# Nanobody substitutions at an interface with ribonuclease VapC

Target, ribonuclease VapC: MFIDACVIVSIITGEETAPAYDSAMAVSDAAFTSPLAAFEAIIVLSRPDHLACSFKEAEALVVDWLAERHIELREPSLPFEVLSHAVAVAQRHGVGKRRLSSFDCFHYAHARAAGEPMLTLDRLLRETDMETLPA

Starting nanobody binder, numbered sequentially along its chain: EVQLLESGGGLVQPGGSLRLSCAASGFTFSEFGMSWVRQAPGKGPEWVSGILPARGFTYYADSVKGRFTISRDNSKNTLYLQMNSLRAEDTAVYYCAKNVFRGGVRKSDYRGQGTLVTVSS

All structures and binding outcomes described here are computed, not measured.

## CDR2 and the edge of CDR1

In round 1, the substitution L52I increases predicted affinity over the starting design. In the binder's CDR2, L52 lies against target T13, L51 and L61, whereas I52 keeps T13 and L51 and exchanges L61 for I12. Binder G33 gains a backbone hydrogen bond with target G14 and binder A54 meets I12, although binder V100 loses T13. Isoleucine branches closer to the backbone, which may seat the loop better at the end of this target helix. The variant becomes the reference, the best design so far.

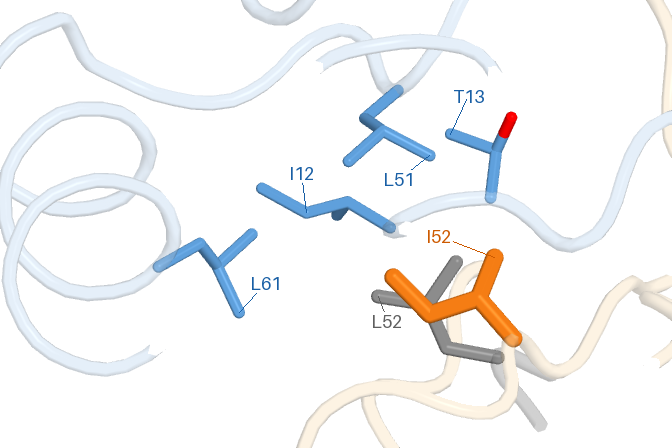
L52I beside target I12, T13, L51 and L61, with the old side chain in gray, the new one in orange and target residues in blue. Here and below, any dashes link polar atoms that lie close in one sampled model; the text goes by what most predictions agree on, which may be fewer bonds.

Round 2 introduces E31L, for a predicted gain. In CDR1, E31 places a negative charge near target D22, while L31 rests against target P19. The benefit plausibly combines relief of repulsion with a nonpolar contact on the proline ring. E31L joins L52I in the reference.

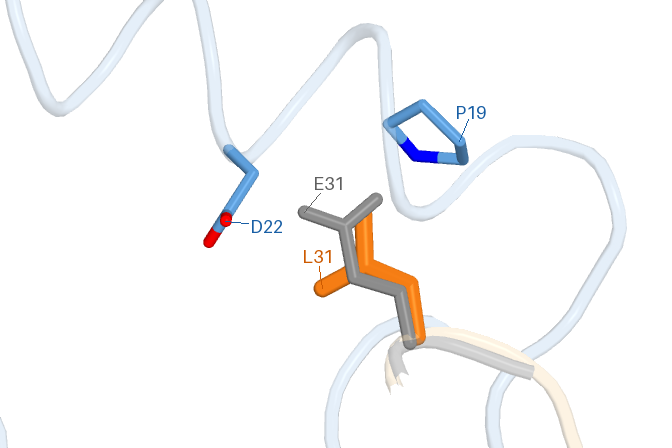
E31L with target P19 and D22.

The predicted effect of Y59F in round 3 is negative. Either ring at this CDR2 position contacts target L51, so the differences lie elsewhere. Binder I52 loses target I12 and L51, and binder A54 loses its backbone hydrogen bond with I12. Binder V100 regains target T13 and binder R102 forms a backbone hydrogen bond with target H50, apparently without compensating. Removing the hydroxyl may shift how CDR2 sits, and Y59 stays.

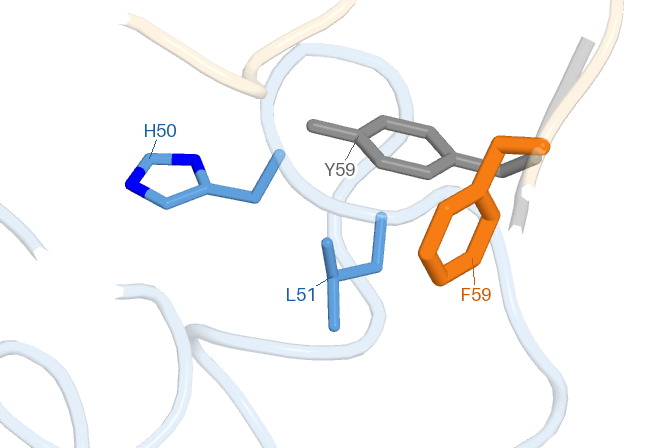
Y59F with target H50 and L51.

With R55E in round 4, predicted affinity decreases. R55 in CDR2 lies along target L61 and D64 and forms a salt bridge with the latter, whereas E55 makes no lasting contact. Binder I52 and A54 also lose their hold on target I12. A shorter, negatively charged side chain is probably a poor partner for the acidic D64, and the reference keeps arginine.

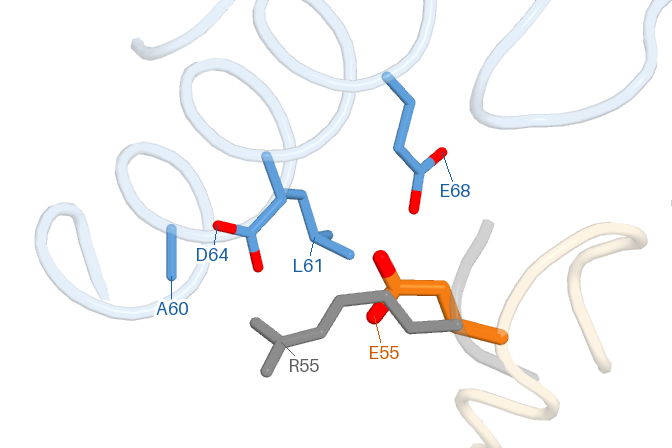
R55E with target A60, L61, D64 and E68.

Round 5 combines I52L+Y59N and gives a large predicted loss. In the reference, binder I52 contacts target I12, T13 and L51, and binder Y59 also meets L51. The variant cannot be placed reliably on the target, so its contacts are unknown. Rounds 1 and 3 suggest that both the return to leucine and the removal of tyrosine carry a cost, but their shares cannot be separated. Neither is kept.

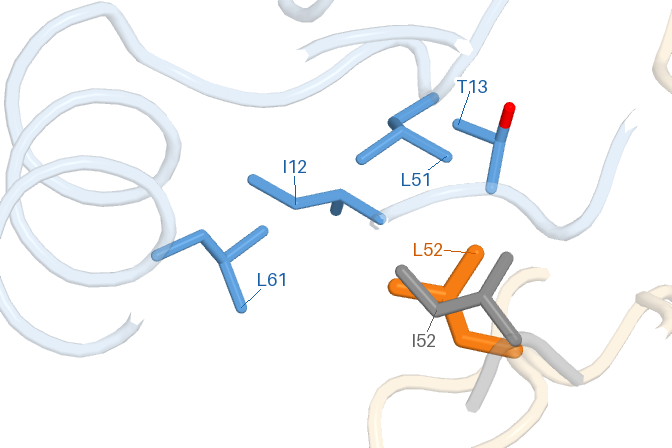
The I52L substitution of the pair, with target I12, T13, L51 and L61.

## CDR3 and its neighbouring loops

In round 6, N99Y sharply decreases predicted affinity. N99 in CDR3 sits against target E15 and E16 and hydrogen-bonds to the backbone of E16. No dependable binding geometry emerges with tyrosine. A likely explanation is that a position so near the target's main chain has no room for a large ring, and the substitution is dropped.

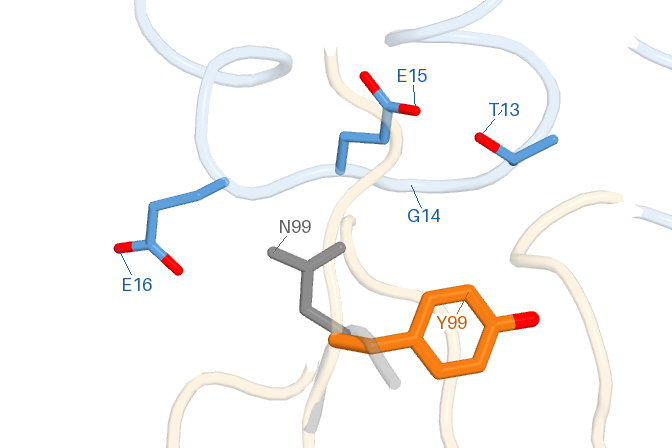
N99Y laid onto the earlier design's pose, with target T13, G14, E15 and E16.

I52T, in round 7, has a strongly negative predicted effect. The CDR2 isoleucine contacts target I12, T13 and L51, while the threonine variant's position on the target is uncertain. Threonine shares isoleucine's branching but is smaller and polar. Taken with the leucine result, this suggests that the site needs nonpolar bulk as well as a particular shape, and I52 remains.

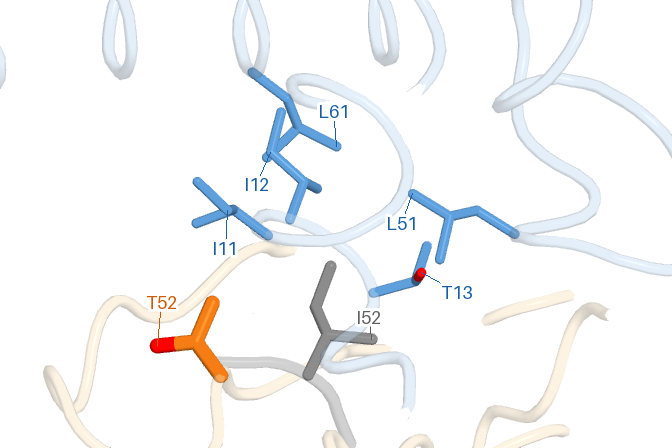
I52T with target I11, I12, T13, L51 and L61.

Round 8 pairs F32Y+G103D, and the predicted loss is large. In CDR1, F32 contacts target E15, E16 and P19, of which Y32 retains E16 and P19. In CDR3, G103 only grazes target D49, and D103 brings a like charge close to it. Binder I52 and A54 lose interactions with target I12, and binder N99 loses E15. Charge repulsion and the added hydroxyl are both plausible causes, which this pair cannot distinguish. The reference is unchanged.

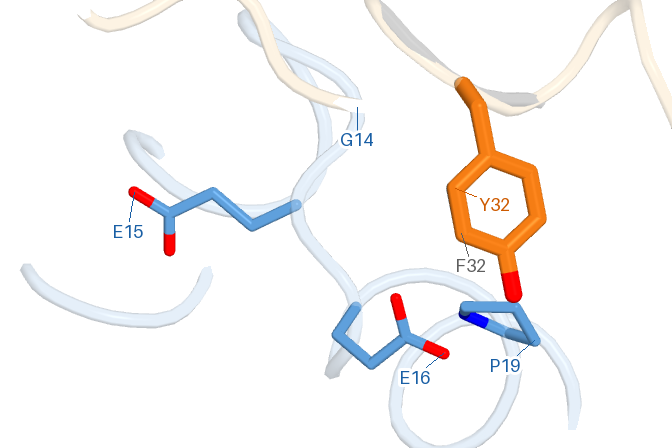
The F32Y substitution of the pair, with target G14, E15, E16 and P19.

Round 9 pairs G33N+N99A, and predicted affinity increases. N33 in CDR1 preserves the backbone hydrogen bonds that glycine makes with target T13 and G14. A99 in CDR3 still touches target E16 but gives up the asparagine's contact with E15 and its hydrogen bond to the E16 backbone. Binder R102 also loses contact with target A52. These contacts do not explain the gain, and neither substitution can be credited alone. Both enter the reference alongside E31L and L52I.

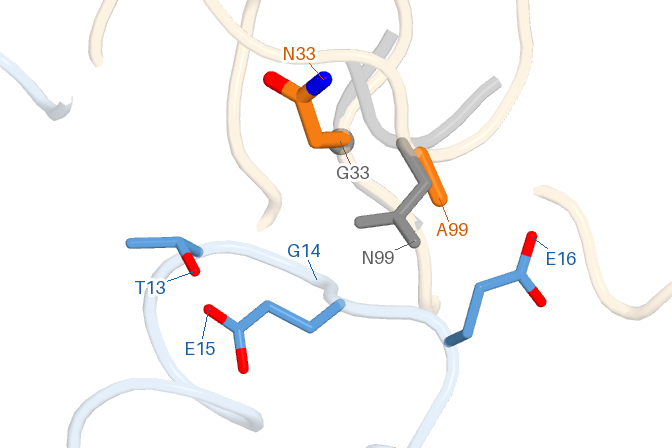
G33N+N99A with target T13, G14, E15 and E16.

A predicted loss follows F101K in round 10. The CDR3 phenylalanine lies against target T13 and E15, whereas lysine only brushes target E15, D49 and H50. Backbone hydrogen bonds from binder N33 to target T13 and from binder A54 to target I12 also disappear. Although the surroundings are acidic, a broad ring seems more useful here than a flexible positive charge, and F101 is retained.

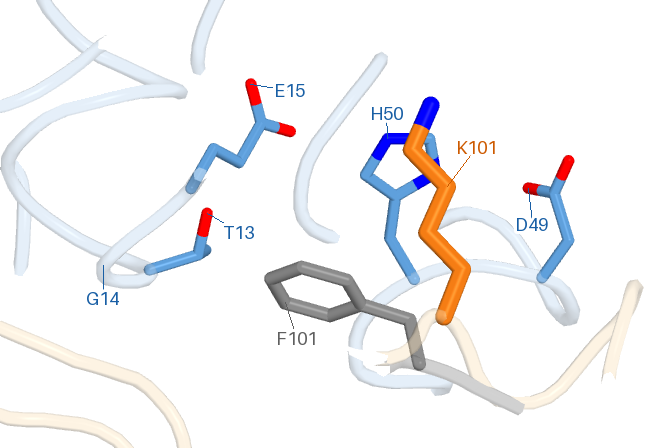
F101K with target T13, G14, E15, D49 and H50.

## CDR1 along the target's G14–E16 loop

In round 11, F32R produces a large decrease in predicted affinity. Binder F32 spans target E15, E16 and P19, but the arginine variant has no well-defined placement. The nearby glutamates might appear to invite a positive charge. The outcome suggests instead that this position relies on a flat ring fitting against the proline and the nonpolar parts of those glutamates. F32 stays.

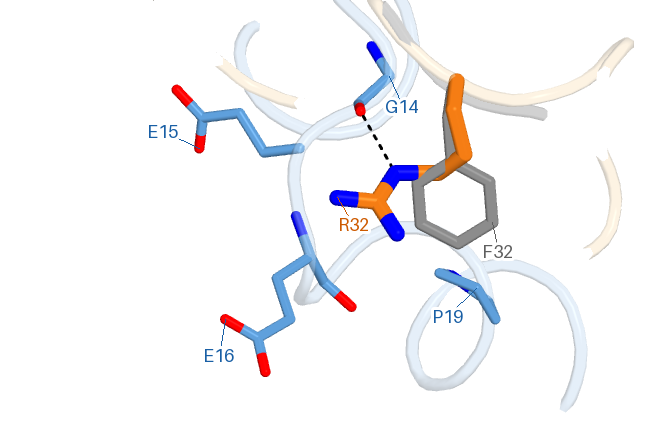
F32R with target G14, E15, E16 and P19.

Round 12 tests N33T, with a strongly negative predicted effect. Binder N33 bonds to target T13 and G14 through its backbone, and the threonine complex is too uncertain to show whether this pairing survives. Glycine and asparagine both support it, and both readily adopt backbone angles that are difficult for a β-branched residue. Threonine may therefore distort or crowd the loop, and it is not adopted.

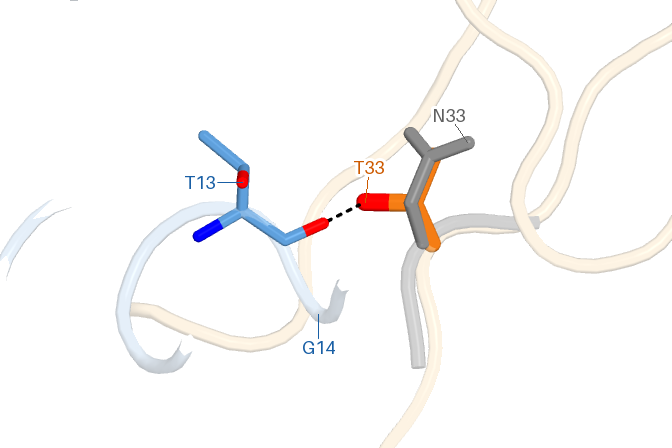
N33T with target T13 and G14.

Predicted affinity falls steeply with F32Y+A99D in round 13. In the reference, binder F32 and A99 both touch target E16, and F32 also reaches E15 and P19. The variant yields no trustworthy arrangement for comparison. Aspartate would put a negative charge beside E16, and tyrosine would add a hydroxyl in the same region. This round alone cannot apportion the loss, and both are set aside.

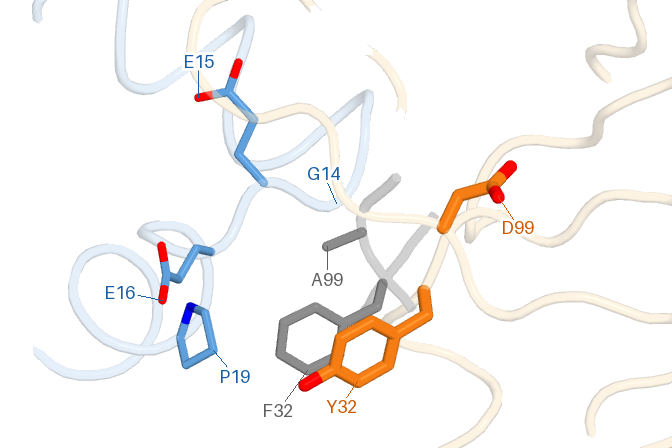
F32Y+A99D with target G14, E15, E16 and P19.

## Nonpolar side chains across the CDRs

Round 14 introduces P53A and gives a large predicted loss. P53 in CDR2 rests against target T13 and G14, while the alanine variant cannot be positioned with confidence. Proline both supplies a contact surface and restricts the backbone. Replacing it may remove that surface and loosen the segment carrying binder I52 and A54, so the reference keeps P53.

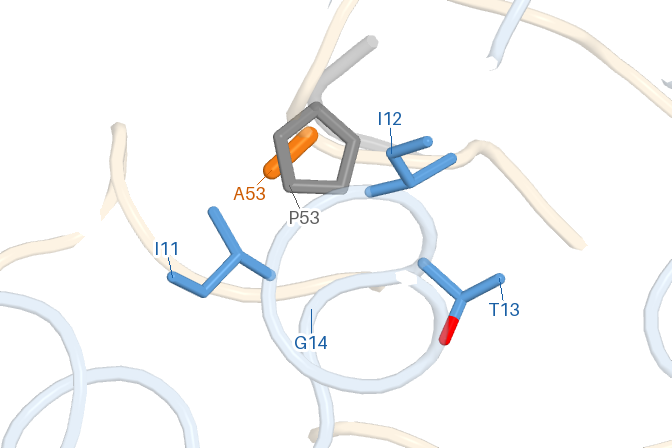
P53A laid onto the earlier design's pose, with target I11, I12, T13 and G14.

In round 15, A99D alone greatly decreases predicted affinity. A99 in CDR3 touches target E16, and with aspartate the binding mode is unresolved. The similarly sized asparagine is accommodated in earlier designs, which points to repulsion from target E15 and E16 more than to bulk. A99D could thus account for the loss in round 13, leaving the separate effect of F32Y unknown. Alanine remains.

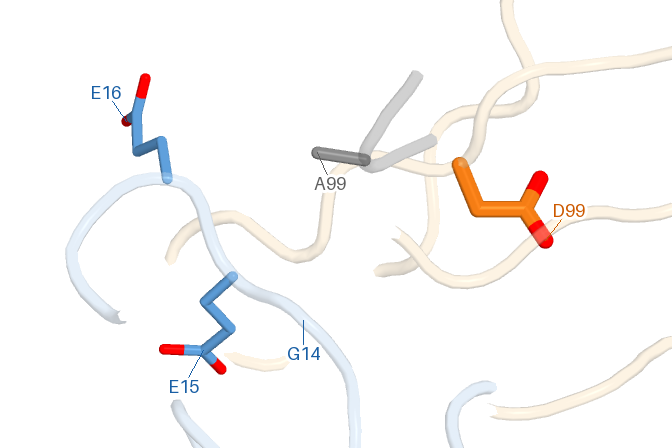
A99D with target G14, E15 and E16.

For F57L in round 16, the predicted effect is strongly negative. F57 in CDR2 bridges target L51 and L61, whereas no reliable contacts can be assigned to the leucine variant. Leucine is also nonpolar, so hydrophobicity alone appears insufficient. The reach and flat face of the ring are probably needed to cover this patch, and F57 is kept.

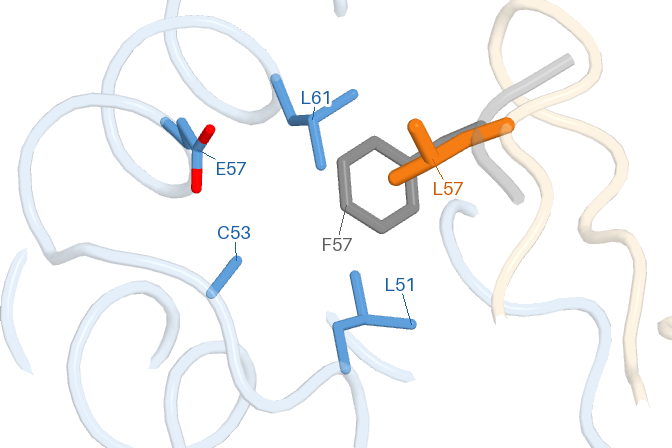
F57L with target L51, C53, E57 and L61.

Round 17 tests F32S, which brings a large predicted loss. Where the CDR1 phenylalanine covers target E15, E16 and P19, serine makes only glancing contact with target G14. Binder N33 loses its backbone hydrogen bond with target T13, although binder F101 gains contact with target H50. Together with F32R, this suggests that the ring provides a fitted surface and helps hold the adjacent backbone in place. The substitution is not retained.

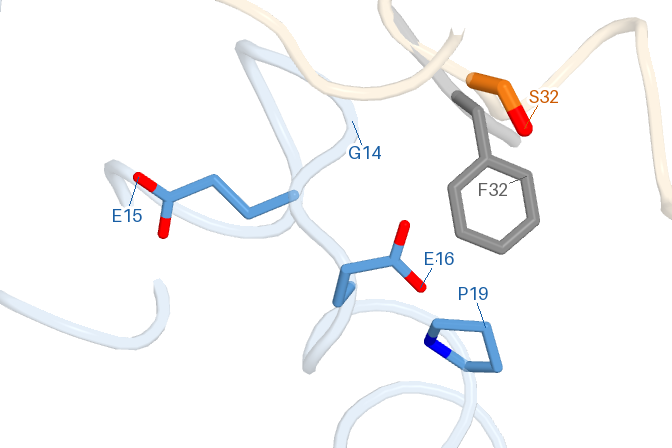
F32S with target G14, E15, E16 and P19.

## The interface as a whole

The best design overall is the reference from round 9, carrying E31L+G33N+L52I+N99A. It shows a large predicted gain over the starting design, and its interface is modelled with moderate confidence.

Final nanobody sequence: EVQLLESGGGLVQPGGSLRLSCAASGFTFSLFNMSWVRQAPGKGPEWVSGIIPARGFTYYADSVKGRFTISRDNSKNTLYLQMNSLRAEDTAVYYCAKAVFRGGVRKSDYRGQGTLVTVSS

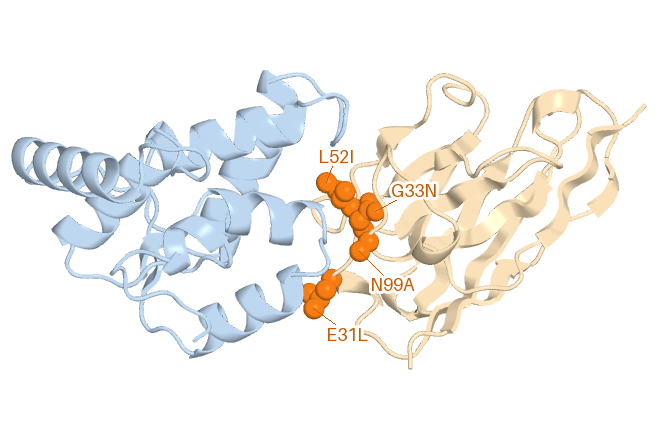
The whole final complex, with the target in pale blue, the binder in pale orange and the side chains that differ from the start as orange spheres.

The predictions favour a binder that pairs its backbone with target I12, T13 and G14 and surrounds that pairing with fitted nonpolar side chains. Binder N33 and A54 supply the hydrogen bonds, with isoleucine preferred at position 52 and proline at 53. Aromatic rings cover the flanks: binder F32 against target E15, E16 and P19, binder F101 against T13 and E15, and binder F57 and Y59 around target L51. At binder position 31, leucine is favoured over glutamate, and position 99 suits a small, neutral residue, although alanine is tested only together with N33.

Positive charge appears useful where it forms a salt bridge, as binder R55 does with target D64. Binder K98 similarly pairs with target E16, though it is never varied. The predictions argue against trading the rings at binder positions 32 and 101 for basic residues, even beside target acids. They also disfavour acidic side chains at 31, 55 and 99, a bulky ring at 99, threonine at 33 or 52, smaller replacements at 32, 53 and 57, and removal of the Y59 hydroxyl.